The target is an ABM domain-containing protein from a Solirubrobacterales bacterium.

Target sequence: MAVGLRIKFEGGTQEQYDALHSHMGVDQNPPQGLIFHSAGPIEGGWGVIDFWQSREAFDRFVQSRLQPALQELGDRTMQTPPDVREFPVHNITKP

Starting nanobody, numbered sequentially along the chain: QVQLVESGGGLVQAGGSLRLSCAASGSIISLYDMGWYRQAPGKERELVAAIRSSDGSTYYADSVKGRFTISRDNAKNTVYLQMNSLKPEDTAVYYCAAKFGFGPKRYWGQGTQVTVSS

A model of the two together, with the target as the first chain:
Amino acid sequence: MAVGLRIKFEGGTQEQYDALHSHMGVDQNPPQGLIFHSAGPIEGGWGVIDFWQSREAFDRFVQSRLQPALQELGDRTMQTPPDVREFPVHNITKP
Amino acid sequence: QVQLVESGGGLVQAGGSLRLSCAASGSIISLYDMGWYRQAPGKERELVAAIRSSDGSTYYADSVKGRFTISRDNAKNTVYLQMNSLKPEDTAVYYCAAKFGFGPKRYWGQGTQVTVSS
């Protein structure tokens, strides 16, 4: 089942996000199962809204790409865990 | 912020088994290295078992190897500690902990009491 993720990095910055995003090469090599990724500043930090084909696809990306990137970047990226709220995707309308 | 709630503790006779659960909310456990700690009265909190997010590799304290098993269920956002062949020395409050990346902070549950009678 497709899922939506509302992600907030409390205190996160554009620089921290850009380091992580570019290190993983997401634009050049999008993860399998990613439907749509968006990121930008929000009150109190940095926001991400994602849609994935399944929760399992997101967890595979976390394990295989995100975790290694966090280890390699250390304090050059987000140091506090994000708040994450998951919801099941009933419908997607694309232009 | 991630919140952790332990359950499954109780009173059990020596040689018995218990399964502890740690339900996470407010975040997703695949983002964290997860662990179980325990603290007996008058003693320091000690690491019992851990599981890495990135590859699922596990660690066990020597005192529990072969008897305890840590596991995770990402779909249920839950981490478990299966505790077999329990001994009176295993009596403690058991805490679930989560650690994100290189951050300095661990996030703790409130704990669940395990009491092993002889």

All structures and outcomes below are computed predictions, with no laboratory measurement behind them.

## Y32->R and F102->L

The first candidate combines Y32->R in CDR1 with F102->L in CDR3 and is predicted to weaken binding sharply. In the starting design, Y32 rests against target P81 and F102 against target G74. With both rings removed, the nanobody has no reliable placement on the target. Either swap could be responsible, and neither is kept.

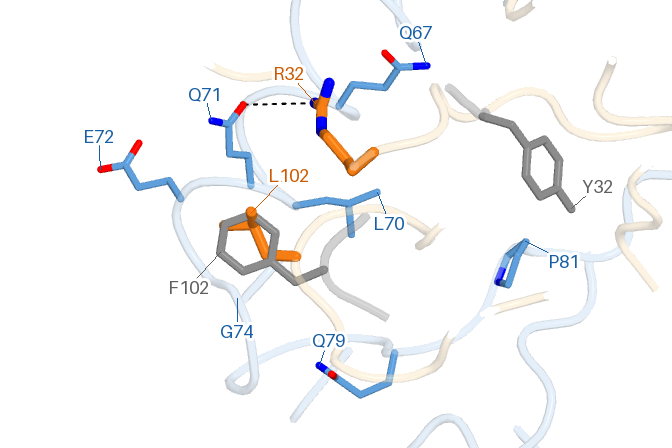
Y32->R and F102->L near target Q71, G74 and P81, with old side chains gray, new ones orange and target residues blue. In every panel, a dashed line is a polar contact in that particular model; the discussion ignores those that don't recur across predictions.

## I28->Y

In CDR1, I28->Y is predicted to strengthen binding. Isoleucine lies against R55 and F58 of a target helix and V84 of a strand. Tyrosine keeps these contacts, extends to target L5 and E86, and hydrogen bonds to E86. A ring tipped with a hydroxyl appears well suited to this hydrophobic patch with an acidic rim. The candidate becomes the parent, the best design so far, on which further swaps are made.

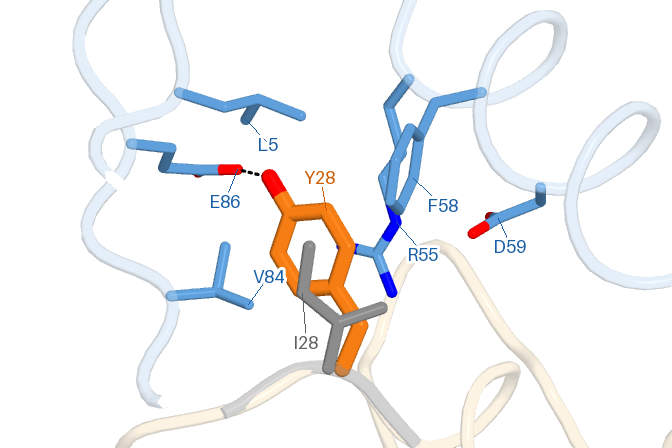
I28->Y among target L5, R55, F58, V84 and E86.

## G26->K

G26->K, also in CDR1, leaves predicted binding essentially unchanged. Glycine and lysine make the same backbone-to-backbone hydrogen bond with target V84. Because this bond needs no side chain, the position can plausibly accept a long one without gaining from it. The parent keeps G26.

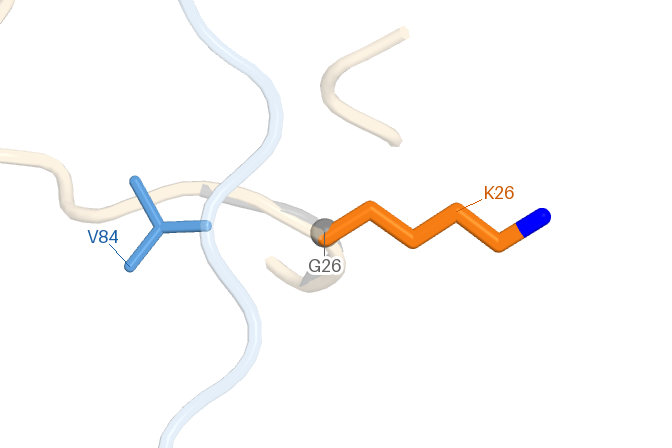
G26->K beside target V84.

## Y32->G

Removing a CDR1 side chain through Y32->G is expected to hurt severely. The tyrosine no longer covers target P81, and the complex cannot be modelled with confidence. Aromatic rings stack well on proline, and glycine also makes a loop more flexible, so the cost may come from both lost packing and a looser CDR1. Y32 stays.

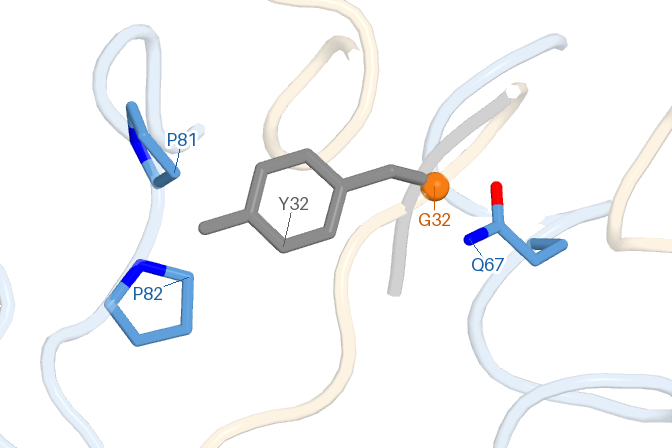
Y32->G laid onto the parent's pose, with target Q67, P81 and P82.

## S27->G and Y32->F

Together, the CDR1 swaps S27->G and Y32->F are computed to be highly unfavorable. Phenylalanine still sits against target P81, but glycine gives up the serine's hydrogen bond to the backbone of target P82 and only grazes V84. Binder Q1 also loses its backbone hydrogen bond to target D83. A loosened grip on this stretch is plausible, though the missing tyrosine hydroxyl may matter too. Both swaps are dropped.

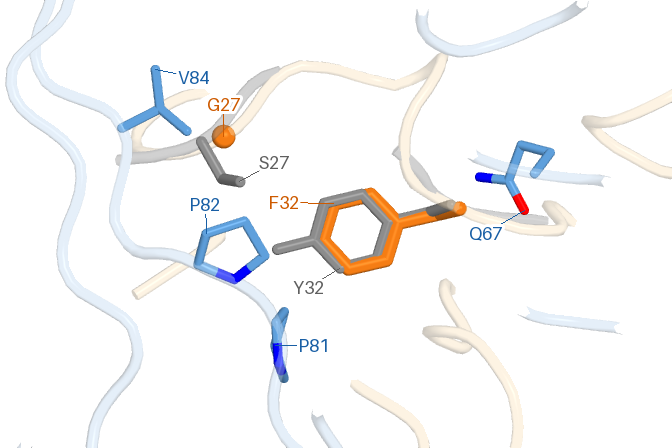
S27->G and Y32->F near target P81, P82 and V84.

## S30->K and S54->D

A large drop in predicted binding follows S30->K in CDR1 and S54->D in CDR2. In the parent, S30 hydrogen bonds to target D59 and, through its backbone, to Q67, which S54 also touches. The candidate yields no trustworthy pose. Lysine might seem a natural partner for D59, but any such attraction fails to rescue this pair, and the parent stands.

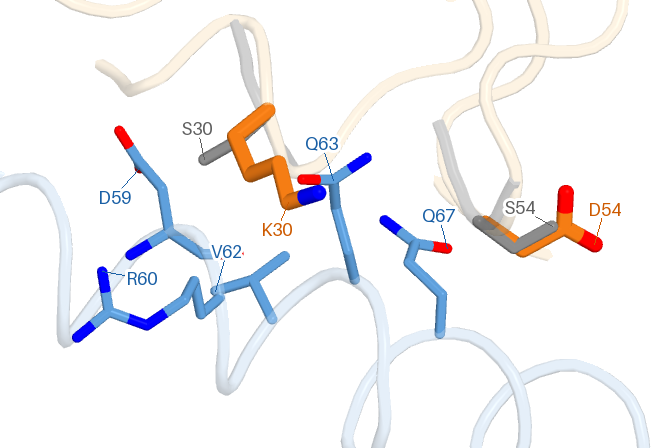
S30->K and S54->D laid onto the parent's pose, near target D59, Q63 and Q67.

## G26->A and S27->R

The neighboring CDR1 swaps G26->A and S27->R are predicted to diminish binding greatly. The parent uses these positions to hydrogen bond with the backbone of target V84 and P82, whereas the candidate's placement is uncertain. Since position 26 tolerates lysine, suspicion falls on replacing the small S27 with arginine, although that swap is not tested alone. Neither is retained.

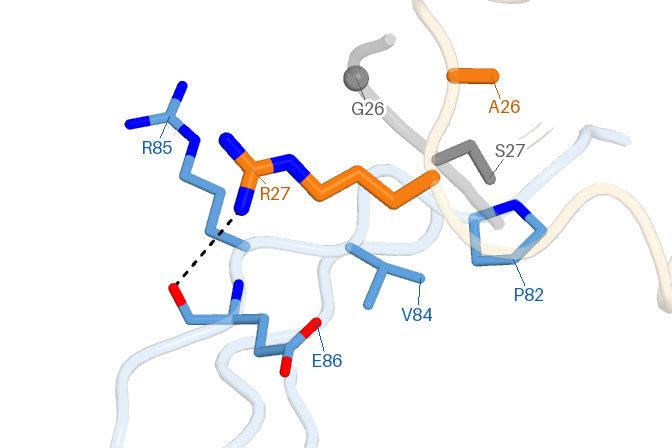
G26->A and S27->R beside target P82, V84 and R85.

## S30->N

On its own, S30->N in CDR1 is expected to hurt substantially. Asparagine preserves the hydrogen bonds to target D59 and Q67 but no longer packs against D59. Target Q67 also loses its backbone hydrogen bond with binder L31 and its packing with binder S53 and S54. A larger residue here may disturb how both loops sit on the helices. Serine remains.

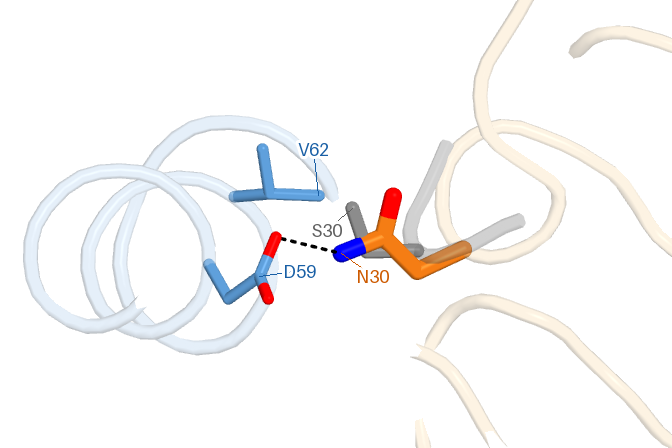
S30->N next to target D59 and V62.

## Y28->W

Enlarging the CDR1 ring with Y28->W is predicted to weaken binding drastically. The tyrosine's fit between target L5, R55, F58, V84 and E86 gives way to a complex with no dependable pose. Tryptophan is wider and lacks the hydroxyl that bonds to E86, so the site probably rewards a particular shape and polarity more than sheer bulk. The parent keeps Y28.

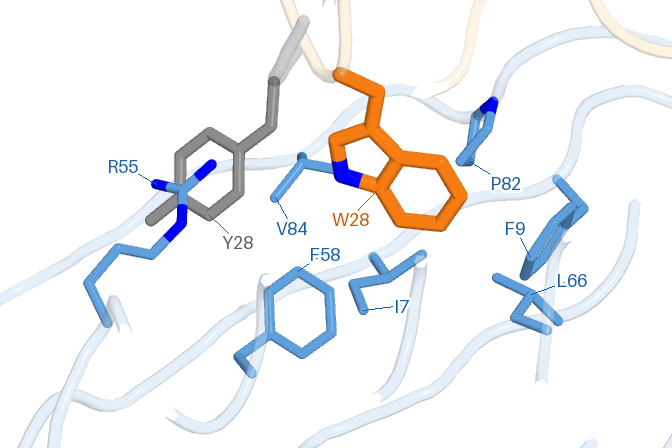
Y28->W among target R55, F58, L66 and V84.

## G26->R and S54->I

Pairing G26->R in CDR1 with S54->I in CDR2 is predicted to boost binding. Arginine retains the backbone bond to target V84, though it lies near the like charge of target R85. Isoleucine extends the serine's contact with target Q67 to P68 and Q71, and binder R52 gains a hydrogen bond to Q71, while binder S53 loses a backbone bond to Q63. Broader coverage of the helix is the likelier explanation, but the swaps are not separated. Both enter the new parent.

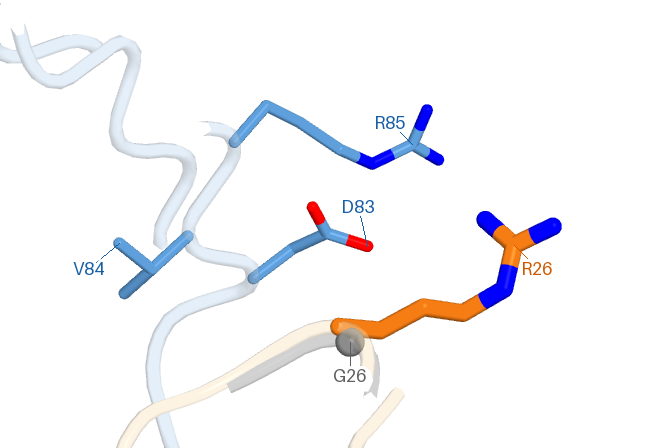
G26->R alongside target D83, V84 and R85.

## S30->Y and G56->T

The combination of S30->Y in CDR1 and G56->T in CDR2 is computed to be strongly unfavorable. Tyrosine reproduces the serine's contacts with target D59, V62 and Q67, and position 56 makes no lasting contact either way. Elsewhere, binder Y28, R52 and S53 lose contacts with target E86, Q71 and Q67, respectively, while binder R26 gains a salt bridge to D83. Either swap might shift the loops, and the candidate is set aside.

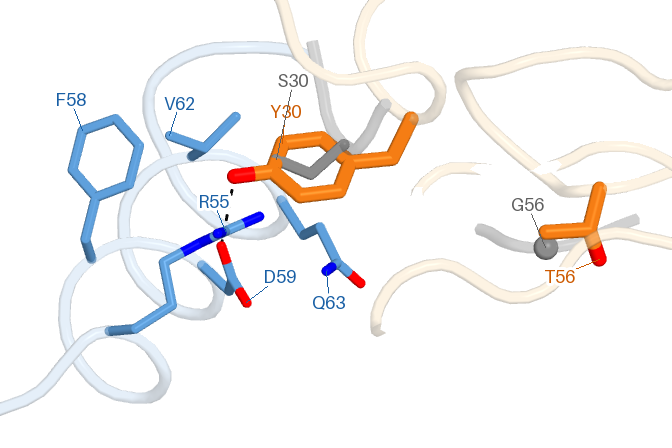
S30->Y and G56->T, with target D59, V62 and Q63.

## Y28->T and S53->W

Y28->T in CDR1 with S53->W in CDR2 is expected to hurt considerably. Threonine merely brushes target R55, D59 and V62, abandoning the patch that tyrosine fills. Binder S30 also lets go of D59, and L31 of Q67. Tryptophan lies against target Q67 and Q71, and binder R26 pairs with D83, yet these do not compensate. The emptied patch is a likely cause, though tryptophan may contribute. The parent is unchanged.

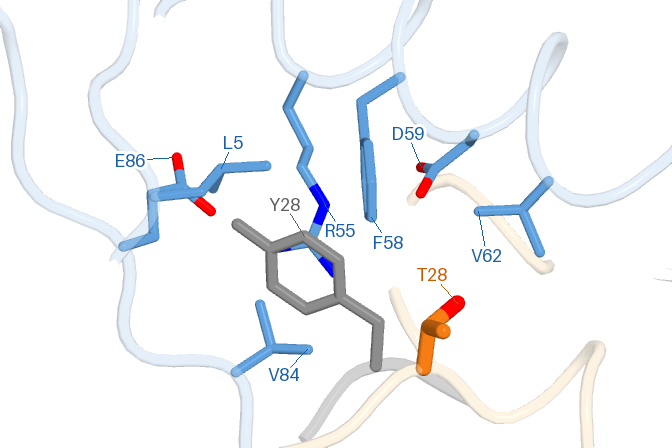
Y28->T near target R55, F58, D59, V62 and E86.

## F102->P and G103->L

In CDR3, F102->P and G103->L are jointly expected to help. Phenylalanine touches target Q71 and G74, whereas proline settles against L70 and Q71. Leucine packs against target Q79 and T80, where glycine hardly reaches Q79. The gain comes despite lost hydrogen bonds from binder S30 to Q67 and R52 to Q71, and lost packing of binder F100 on M78. Proline may stiffen the loop while leucine adds contact surface, but their shares are unknown. Both are carried forward.

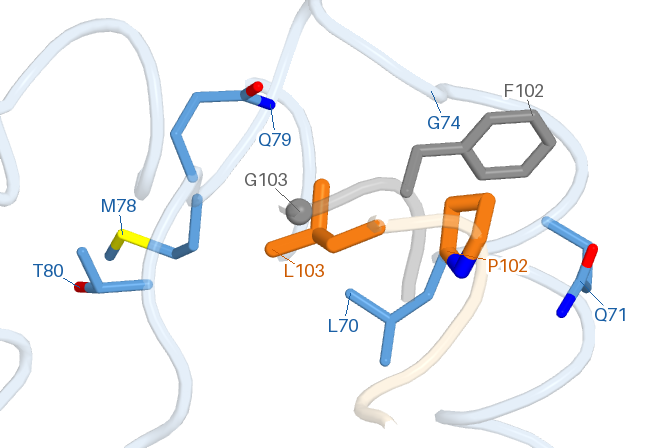
F102->P and G103->L against target L70, Q71, Q79 and T80.

## G101->T

The CDR3 swap G101->T is predicted to diminish binding. Glycine only skims target Q67 and Q71, and threonine packs against Q71. However, binder P102 trades Q71 for G74, and binder Q1 loses its bond to D83. The new side chain seems to displace an existing contact more than it extends the interface, so glycine stays.

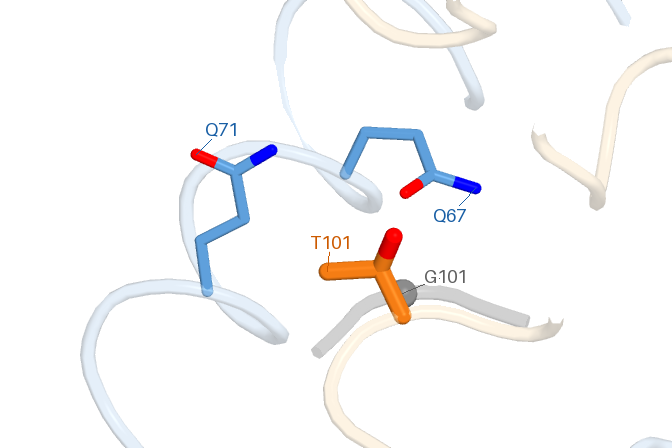
G101->T facing target Q67 and Q71.

## Y28->I and G101->T

Predicted binding weakens markedly when Y28->I in CDR1 accompanies G101->T. Isoleucine holds target R55, F58 and V84 but loses L5 and E86, including the hydrogen bond. Threonine makes only glancing contact with target Q67, L70 and Q71. The loss is larger than with G101->T alone, which again points to the value of tyrosine's reach. The parent is retained.

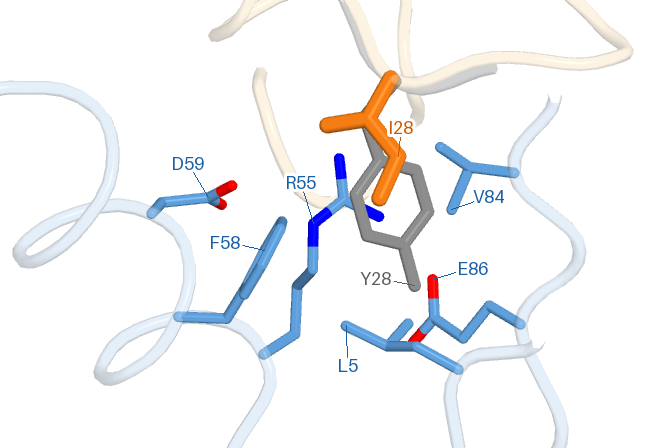
Y28->I among target L5, R55, F58, V84 and E86.

## G101->T and R106->Y

Within CDR3, G101->T plus R106->Y is computed to be unfavorable. Neither arginine nor tyrosine at 106 consistently touches the target. Threonine again packs against target Q71, while binder P102 loses Q71 and binder Q1 loses D83. The resemblance to G101->T alone suggests that position 106 contributes little here. Neither swap is adopted.

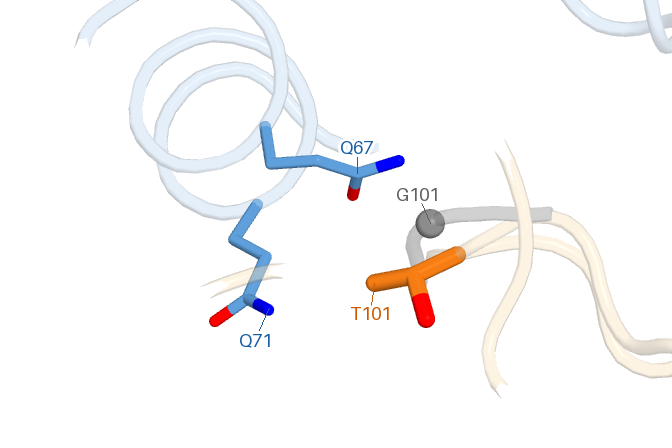
G101->T beside target Q67 and Q71.

## L31->I and G101->T

With L31->I in CDR1 alongside G101->T, no appreciable change in binding is expected. Isoleucine keeps target V62 and adds D59 but loses leucine's backbone hydrogen bond to Q67, while T101 forms one. Binder S53 leaves Q67 for Q63, and binder S30 gains bonds to R55 and Q63 but stops packing on D59. This rearrangement appears to offset the cost of threonine without surpassing the parent, which stays.

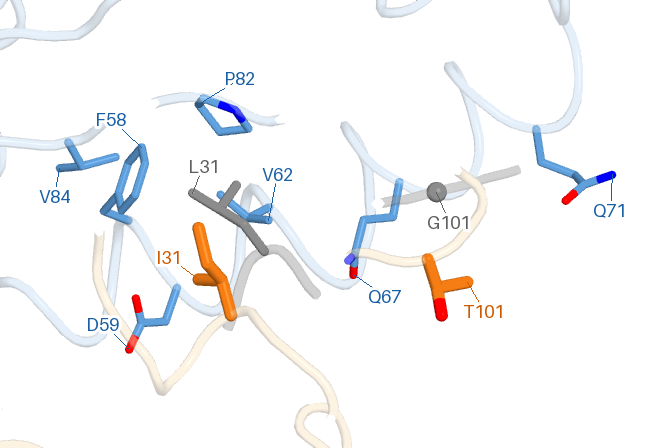
L31->I and G101->T near target D59, V62, Q67 and Q71.

## F100->L and G101->E

F100->L and G101->E, adjacent in CDR3, are predicted to weaken binding steeply. Phenylalanine spans target L70, T80, P81 and P82, whereas leucine reaches only P81. Glutamate gains a backbone bond to target Q67 and packs against Q71, and binder L103 picks up P81, but binder S53 and I54 both lose Q67. The smaller side chain at 100 and crowding at 101 could each contribute. Both swaps are discarded.

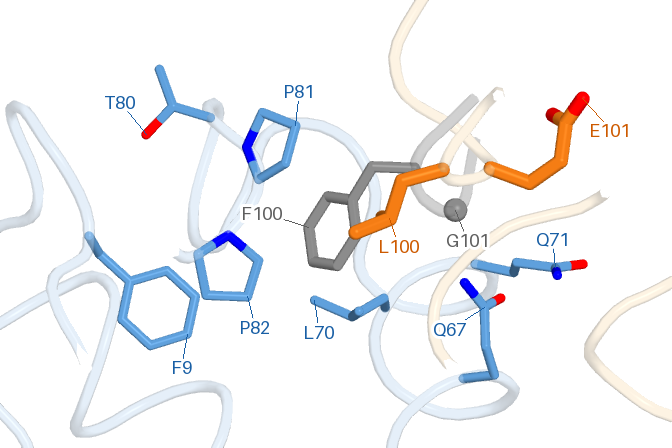
F100->L and G101->E with target Q67, L70, Q71, T80, P81 and P82.

## The resulting design and the target's preferences

The best design carries G26->R, I28->Y, S54->I, F102->P and G103->L. Its interface is modelled with confidence, and it is predicted to bind far more strongly than the starting nanobody.

Final sequence: QVQLVESGGGLVQAGGSLRLSCAASRSYISLYDMGWYRQAPGKERELVAAIRSIDGSTYYADSVKGRFTISRDNAKNTVYLQMNSLKPEDTAVYYCAAKFGPLPKRYWGQGTQVTVSS

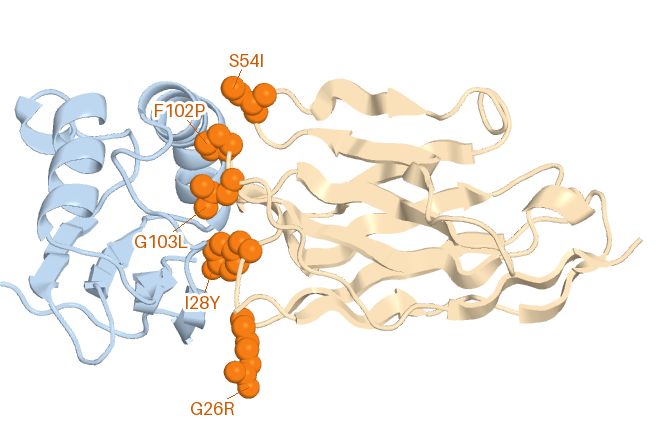
The whole final complex, with the target pale blue, the binder pale orange and side chains that differ from the start as orange spheres.

The predictions favor a binder whose CDR1 bridges the target's helical face and the strand around V84. Tyrosine at binder position 28 has the clearest support, covering target L5, R55, F58 and V84 and bonding to E86. Small serines suit binder positions 27 and 30, where they bond to target P82 and D59, although the evidence for S27 comes only from paired swaps. Position 26 binds through its backbone and accepts long basic side chains.

Around target P81, the predictions favor keeping the aromatic binder residues Y32 and F100, with Y32 the more directly tested. They also favor nonpolar side chains at binder positions 54, 102 and 103: isoleucine against target Q67 and P68, proline against L70 and Q71, and leucine against Q79 and T80. Each of these is supported as part of a pair.

The changes to avoid, by these predictions, are shrinking or widening Y28, stripping Y32, and enlarging S27 or S30. Position 101 is best left as glycine, since no candidate with a side chain there improves on its parent. On this target, a new contact often comes at the expense of a neighboring one, so a swap is best judged across the whole interface.